The starting design is a 65-residue minibinder whose three helices sit mainly against a helix of the target, the UPF0102 protein CTC_01256 from Clostridium tetani.

Target sequence: MNSYNKQIGNIGEAVAENYLIQNGYIILDRNFSCRVGEIDIIGKDGDIISFLEVKSRYGNLYGSPGESVNFAKQYKIYKTAQLYILKKKLNRFYFRFDVIEIIFNNYNDDYSIRLIKDAFQL

Starting binder: SISPSGQAILSLARRLFQALSDEEQLKRLAAEAAKSIAEEENPADREMAQGFYRLYVERIEEVRQ

Co-folded model of the target and the binder:
Amino acid sequence: MNSYNKQIGNIGEAVAENYLIQNGYIILDRNFSCRVGEIDIIGKDGDIISFLEVKSRYGNLYGSPGESVNFAKQYKIYKTAQLYILKKKLNRFYFRFDVIEIIFNNYNDDYSIRLIKDAFQL
Amino acid sequence: SISPSGQAILSLARRLFQALSDEEQLKRLAAEAAKSIAEEENPADREMAQGFYRLYVERIEEVRQ
Repeated sequence: MNSYNKQIGNIGEAVAENYLIQNGYIILDRNFSCRVGEIDIIGKDGDIISFLEVKSRYGNLYGSPGESVNFAKQYKIYKTAQLYILKKKLNRFYFRFDVIEIIFNNYNDDYSIRLIKDAFQL
Repeated sequence: SISPSGQAILSLARRLFQALSDEEQLKRLAAEAAKSIAEEENPADREMAQGFYRLYVERIEEVRQ
């Protein structure tokens, strides 16, 4: 069990949520899960339902800039989103998959947030 | 006591905390840390969860002022 990764992840999701609200999103749900997967944040960006993955990076040793969500993870998010849409009867909306990255910057003891709208499509 | 790498993690987390001012959001974070304290078997990981819990409680008190 890795308590600090869980705690950093929880903080990251809280910070991401606040950032999304400041950028005009309405938060619909948090940590929606089912047997096939989970979605960190579900929000509304205008008339678009956004299914968001939150990625936190600790340190700046060796990471690929803008590393994308792999295909297996994308497929699980997609299937989970389909179930959410059916459960909440949201089929009349357009939807999108977004990624929000929280990057801890070791150089100036700060962090940055990058919102990537429409990060992947299936 | 928390290791140097653990102290670095808590320091970074403290900076993230300053962006959080919603008491209910902070209470959820505190509850998750308390759950980790109760469930964690590794002493170092438990001590880390205790560190986060203290940060959340301190932030809640700041927000209430």

Binder Leu16, Leu20, Phe52 and Tyr56 cover a nonpolar patch that includes target Ile8, Ile11, Ala14, Val15 and Phe104. Around it, binder Arg15, Gln25, Glu32 and Ser36 make polar contacts.

All structures and binding effects here are model predictions, and experiments might show otherwise. Each trial changes the reference, the best binder so far, and is compared with it.

## Trial 1: Position 32

Glu32 forms a salt bridge with target Lys6. What does Glu32 to Asn do?

Computed binding stays about level, and the reference stands. Asn32 only grazes target Asn10, which suggests that the lost bridge contributes little.

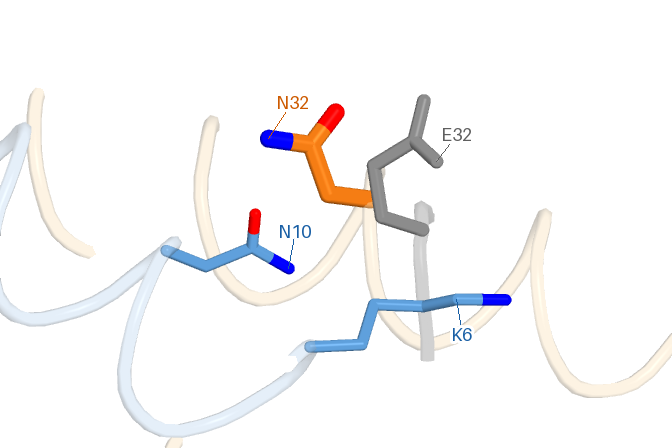
Glu32 to Asn, with the old side chain gray, the new one orange, and target Lys6 and Asn10 blue. Each close-up shows one of several predicted models, with close polar atoms joined by dashes; the text goes by what most predictions agree on, which may be fewer bonds.

## Trial 2: Positions 13 and 16

Ala13 brushes target Ile8 and Ile11, while Leu16 lies against target Ile11, Val15, Phe104 and Tyr111. What follows from Ala13 to Val with Leu16 to Gln?

Expected affinity hardly moves, so neither is kept. Val13 meets target Ile11, and Gln16 touches target Phe104 and Asp109 and hydrogen-bonds to the Asn108 backbone. These contacts may offset the lost leucine.

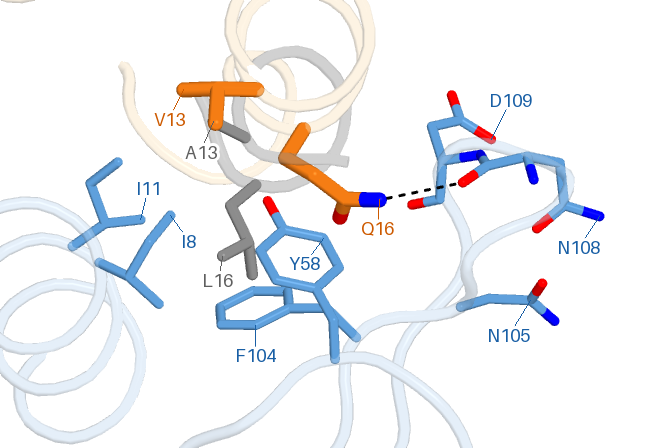
Leu16 to Gln and Ala13 to Val near target Ile11, Phe104, Asn108 and Asp109.

## Trial 3: Position 39

Glu39 has no lasting contact with the target. Does Glu39 to Asp matter?

Predicted binding is much the same, and Glu39 stays. The shorter acid finds no steady partner either.

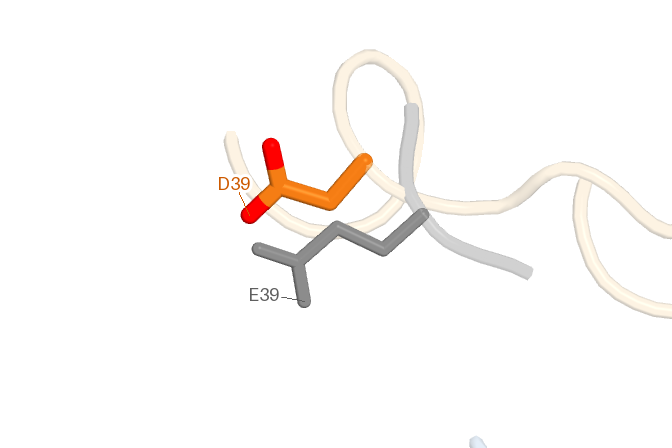
Glu39 to Asp, with no target residue close enough to draw.

## Trial 4: Positions 25 and 36

Gln25 hydrogen-bonds to the target's Ala14 backbone and Asn18, and Ser36 to target Gln7. How does Gln25 to Arg with Ser36 to Glu fare?

Computed binding goes down, and both are dropped. The binder cannot be placed reliably, so contacts offer no explanation. Either larger, charged side chain might disturb those bonds.

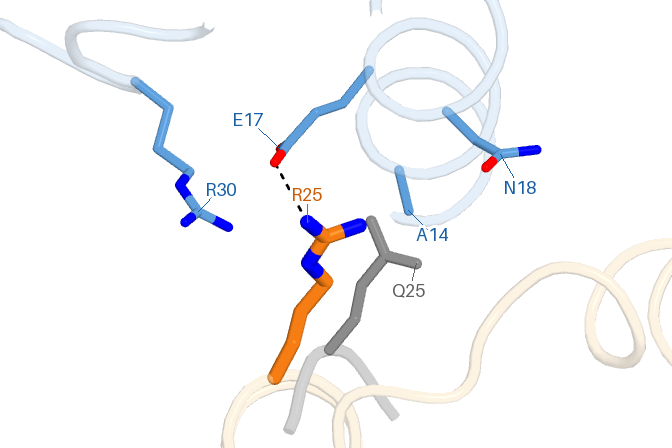
Gln25 to Arg near target Ala14, Glu17, Asn18 and Arg30.

## Trial 5: Positions 15 and 25

Arg15 hydrogen-bonds to the backbone of target Asp109, and Gln25 to target Ala14 and Asn18. What about Arg15 to Asn with Gln25 to Tyr?

Predicted affinity is similar, and the reference remains. The binder sits differently, however: Asn15 has no regular partner, and Tyr25 hydrogen-bonds to target Tyr78. The tie therefore says little about the original site.

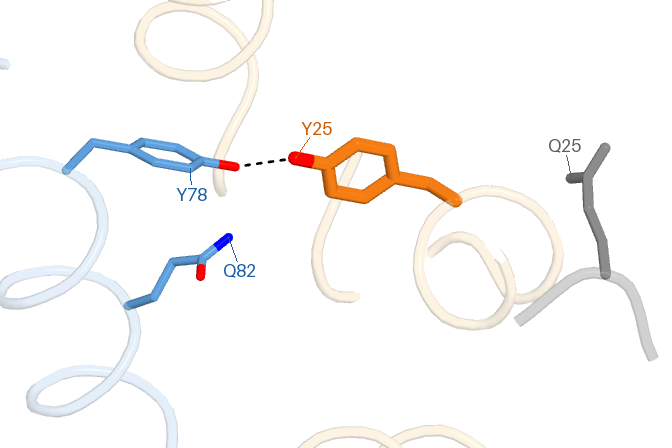
Gln25 to Tyr near target Tyr78 and Gln82, with the old binder overlaid on the new pose.

## Trial 6: Positions 16 and 28

Leu16 sits in the nonpolar patch, and Arg28 lies against the like-charged target Arg30. What comes of Leu16 to Phe with Arg28 to Tyr?

The pair is expected to reduce affinity and is set aside. The binder's placement becomes uncertain. A rigid ring may crowd the patch, but neither change is tested alone.

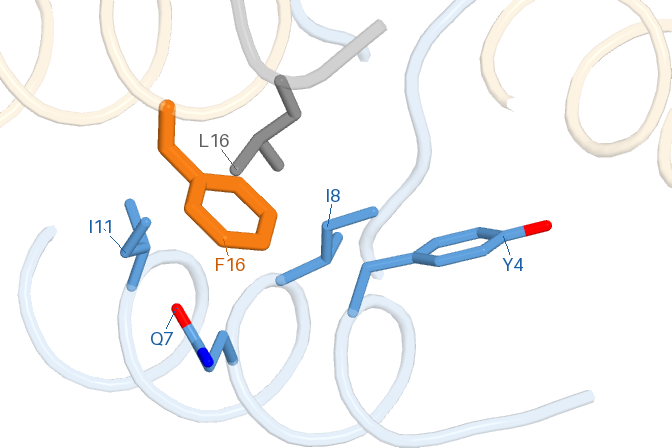
Leu16 to Phe near target Tyr4, Gln7, Ile8 and Ile11, with the old binder overlaid on the new pose.

## Trial 7: Position 25

How does Gln25 to Met fare, given the glutamine's hydrogen bonds to target Ala14 and Asn18?

Computed binding holds steady, and Gln25 stays. Met25 rests against target Ala14 and Glu17, while binder Leu20 reaches target Asn18. Packing may substitute for the hydrogen bonds.

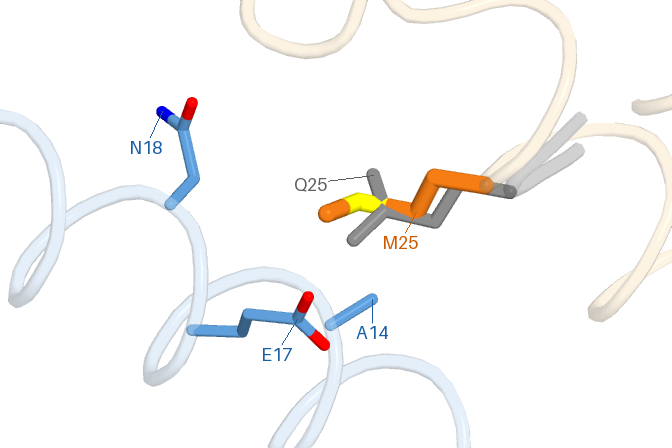
Gln25 to Met beside target Ala14, Glu17 and Asn18.

## Trial 8: Positions 39 and 49

Glu39 lacks a steady partner, and Ala49 just reaches target Ser3. What happens with Glu39 to Gln and Ala49 to Leu?

Computed binding goes up, and both enter the reference. Leu49 fits against target Ser3 and Gln7, while Gln39 remains unengaged. Binder Glu40 gains a hydrogen bond to target Ser3, and binder Ser36 loses its bond to target Gln7. Leucine plausibly fills a gap, though its share is not isolated.

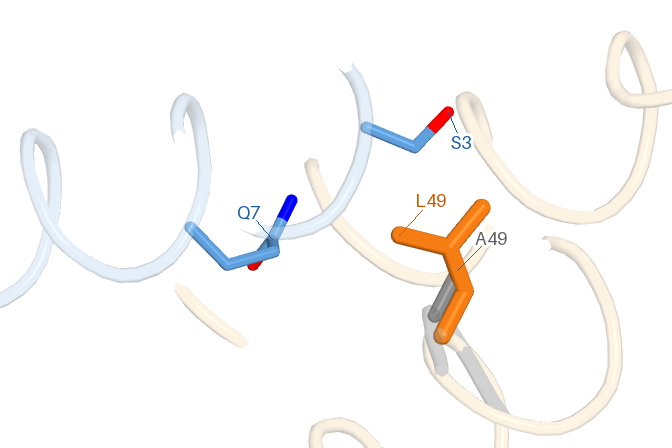
Ala49 to Leu beside target Ser3 and Gln7.

## Trial 9: Position 16

Leu16 touches target Ile11, Val15, Phe104 and Tyr111. What is the effect of Leu16 to Met?

The change is expected to enhance affinity and is carried forward. Met16 lies against target Ile11 and Phe104, and binder Glu40 loses its bond to target Ser3. The contacts do not explain the gain; perhaps the flexible, unbranched chain fits with less strain.

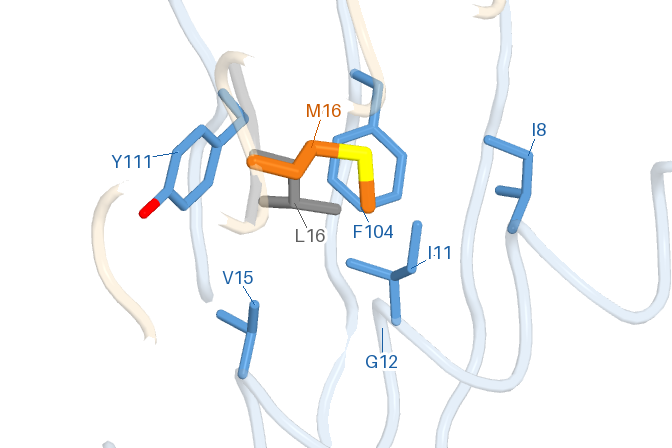
Leu16 to Met among target Ile11, Val15, Phe104 and Tyr111.

## Trial 10: Position 32

Glu32 now hydrogen-bonds to target Gln7 and Asn10 besides pairing with target Lys6. What does Glu32 to Asn do here?

Predicted binding is essentially unchanged, so Glu32 remains. Asn32 gives up the salt bridge but keeps the hydrogen bonds, again suggesting that charge is dispensable here.

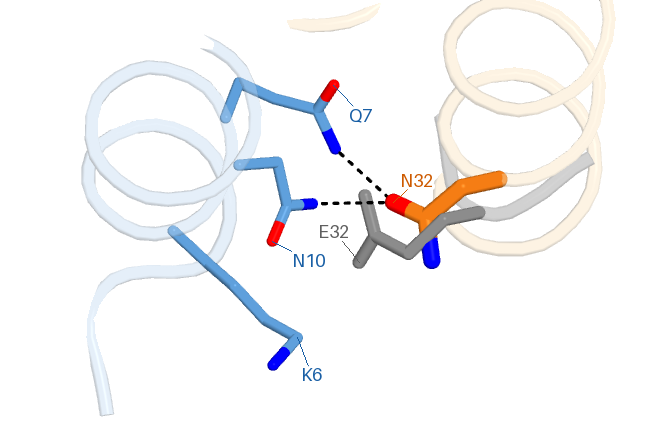
Glu32 to Asn with target Lys6, Gln7 and Asn10.

## Trial 11: Positions 25 and 48

Gln25 bonds to target Ala14 and Asn18, and Met48 leans on target Tyr4. What results from Gln25 to Arg with Met48 to Gln?

Computed binding goes down sharply, and the pair is discarded. Arg25 loses the glutamine's hydrogen bonds and forms a salt bridge with target Glu17, but approaches the positive target Arg30. Gln48 still touches target Tyr4, with a more polar surface. Repulsion, poorer nonpolar packing or both could be responsible.

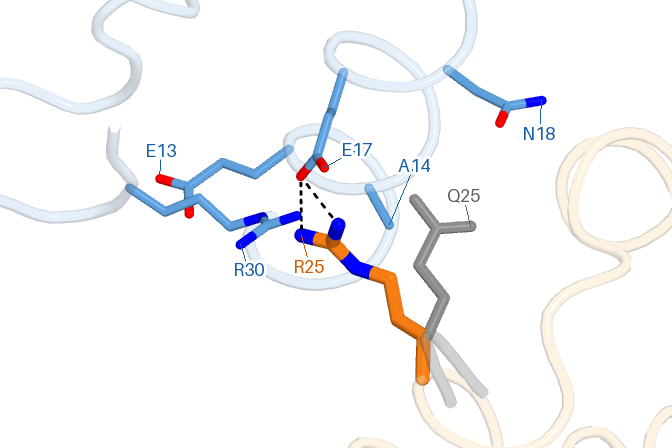
Gln25 to Arg among target Ala14, Glu17, Asn18 and Arg30.

## Trial 12: Position 32

Glu32 reaches target Lys6, Gln7 and Asn10. What does shortening it, Glu32 to Asp, do?

Expected affinity is about equal, leaving the reference in place. Asp32 retains the salt bridge and hydrogen bonds, so the shorter reach seems sufficient.

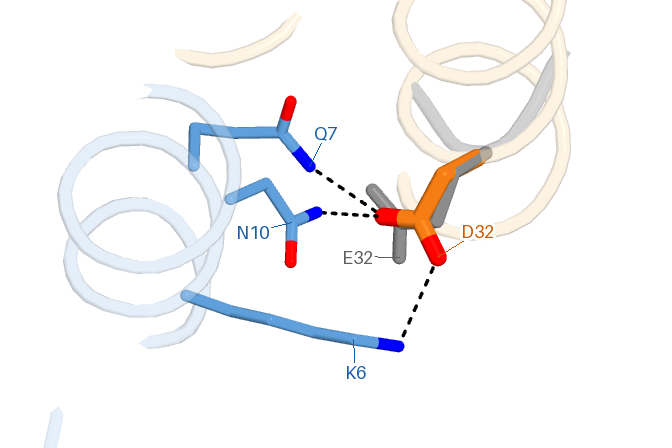
Glu32 to Asp with target Lys6, Gln7 and Asn10.

## Trial 13: Position 17

Phe17 rests on target Ile11. How does Phe17 to Leu compare?

Computed binding goes up, making this the reference. Leu17 still meets target Ile11, and binder Arg15 gains a salt bridge with target Asp110. The smaller nonpolar side chain may let the first helix settle more comfortably.

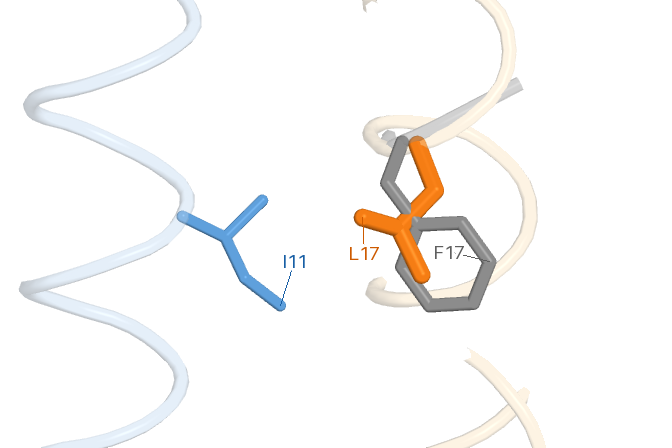
Phe17 to Leu beside target Ile11.

## Trial 14: Position 9

Ile9 contacts target Ile8. What does Ile9 to Trp bring?

Little changes in predicted binding, and Ile9 stays. Trp9 spans target Tyr4, Ile8 and Tyr58, so broader contact alone is apparently not enough.

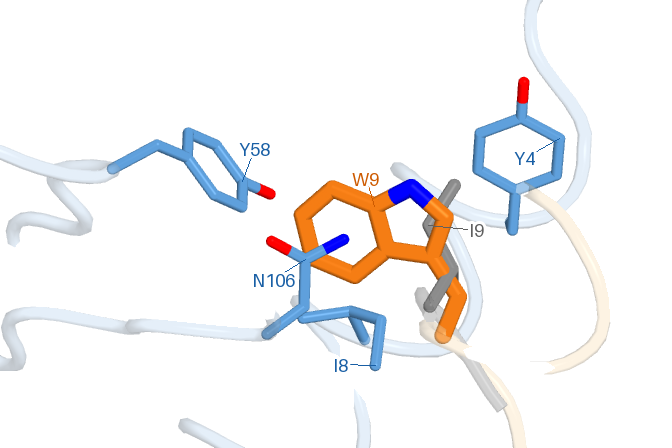
Ile9 to Trp near target Tyr4, Ile8 and Tyr58.

## Trial 15: Position 17

Leu17 lies against target Ile11. What follows from Leu17 to Arg?

This is expected to reduce affinity greatly, so Leu17 is retained. No dependable binding arrangement emerges. A likely cause is the cost of burying a charge against a nonpolar surface.

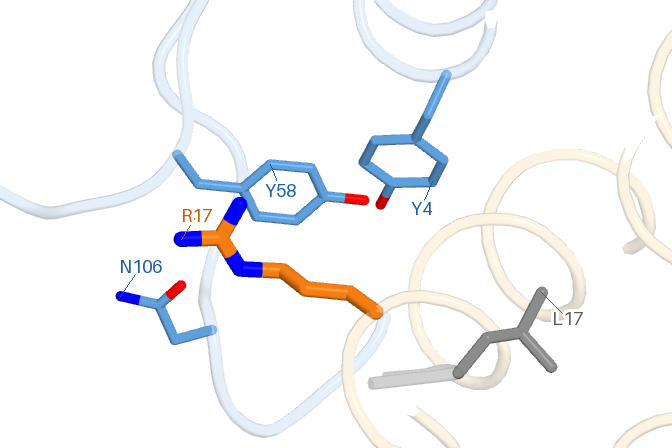
Leu17 to Arg near target Tyr4, Tyr58 and Asn106, with the old binder overlaid on the new pose.

## Trial 16: Positions 32 and 56

Glu32 engages target Lys6, Gln7 and Asn10, while Tyr56 hydrogen-bonds to target Gln7 and touches target Ile11. What about Glu32 to Tyr with Tyr56 to Phe?

Computed binding barely shifts, and neither is adopted. Tyr32 lies along target Lys6 and Gln7, and Phe56 stays on target Ile11. The lost polar bonds may be minor, or offset by new packing, including binder Met16 against target Ile8 and Tyr58.

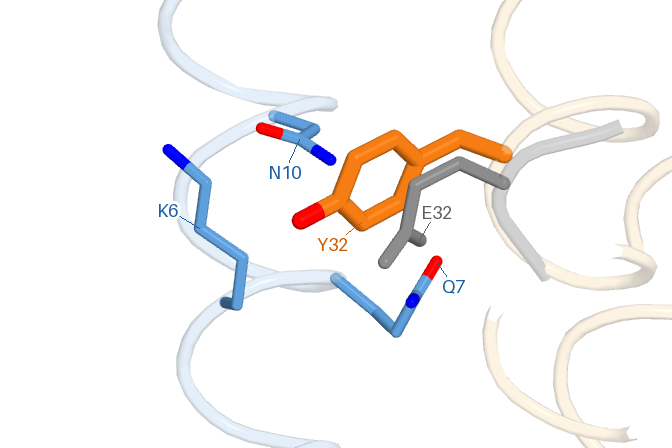
Glu32 to Tyr with target Lys6, Gln7 and Asn10.

## Trial 17: Position 56

Tyr56 contacts target Gln7 and Ile11. What does Tyr56 to Glu do?

Computed binding goes down steeply, and Tyr56 stays. The binder has no well-defined placement. Since phenylalanine is tolerated in trial 16, the likely trouble is trading a ring for a charge beside target Ile11.

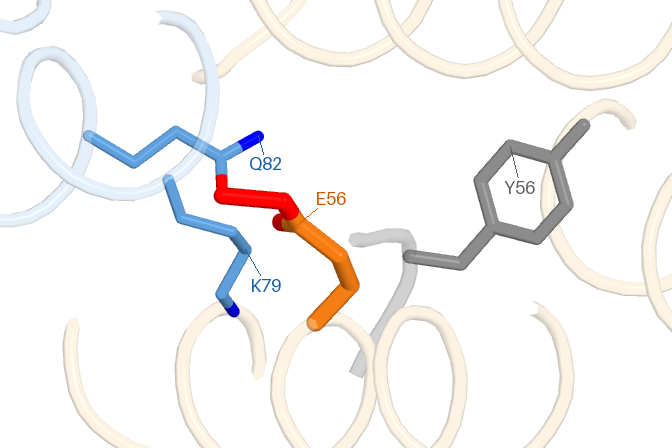
Tyr56 to Glu near target Lys79 and Gln82, with the old binder overlaid on the new pose.

## What the target favors

The best design comes from trial 13 and combines Leu16 to Met, Phe17 to Leu, Glu39 to Gln and Ala49 to Leu. Its predicted binding is far better than the start's, and its interface is modelled with confidence.

Best binder: SISPSGQAILSLARRMLQALSDEEQLKRLAAEAAKSIAQEENPADREMLQGFYRLYVERIEEVRQ

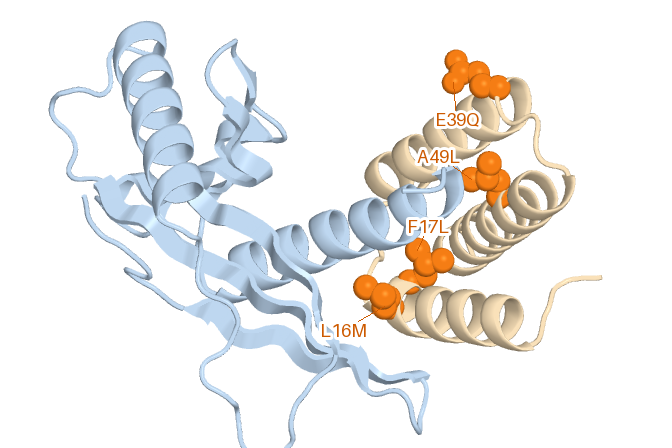
The whole complex, with the target pale blue, the binder pale orange and side chains that differ from the start as orange spheres.

The predictions favor a nonpolar cover over target Ile11 and its neighbors: flexible Met at binder position 16, Leu at 17, and aromatic rings at 56 and at the untested 52. Toward target Ser3, Tyr4 and Gln7, they favor designs with binder Met48 and Leu49, though both positions are varied only alongside other changes.

Elsewhere they allow latitude. Binder position 32 accepts Glu, Asp or Asn, position 25 Gln or Met, and position 9 Ile or Trp. They argue most clearly against Arg at 17 and Glu at 56, which put charges in the nonpolar cover, and more tentatively against Phe at 16 and Arg at 25, near target Arg30.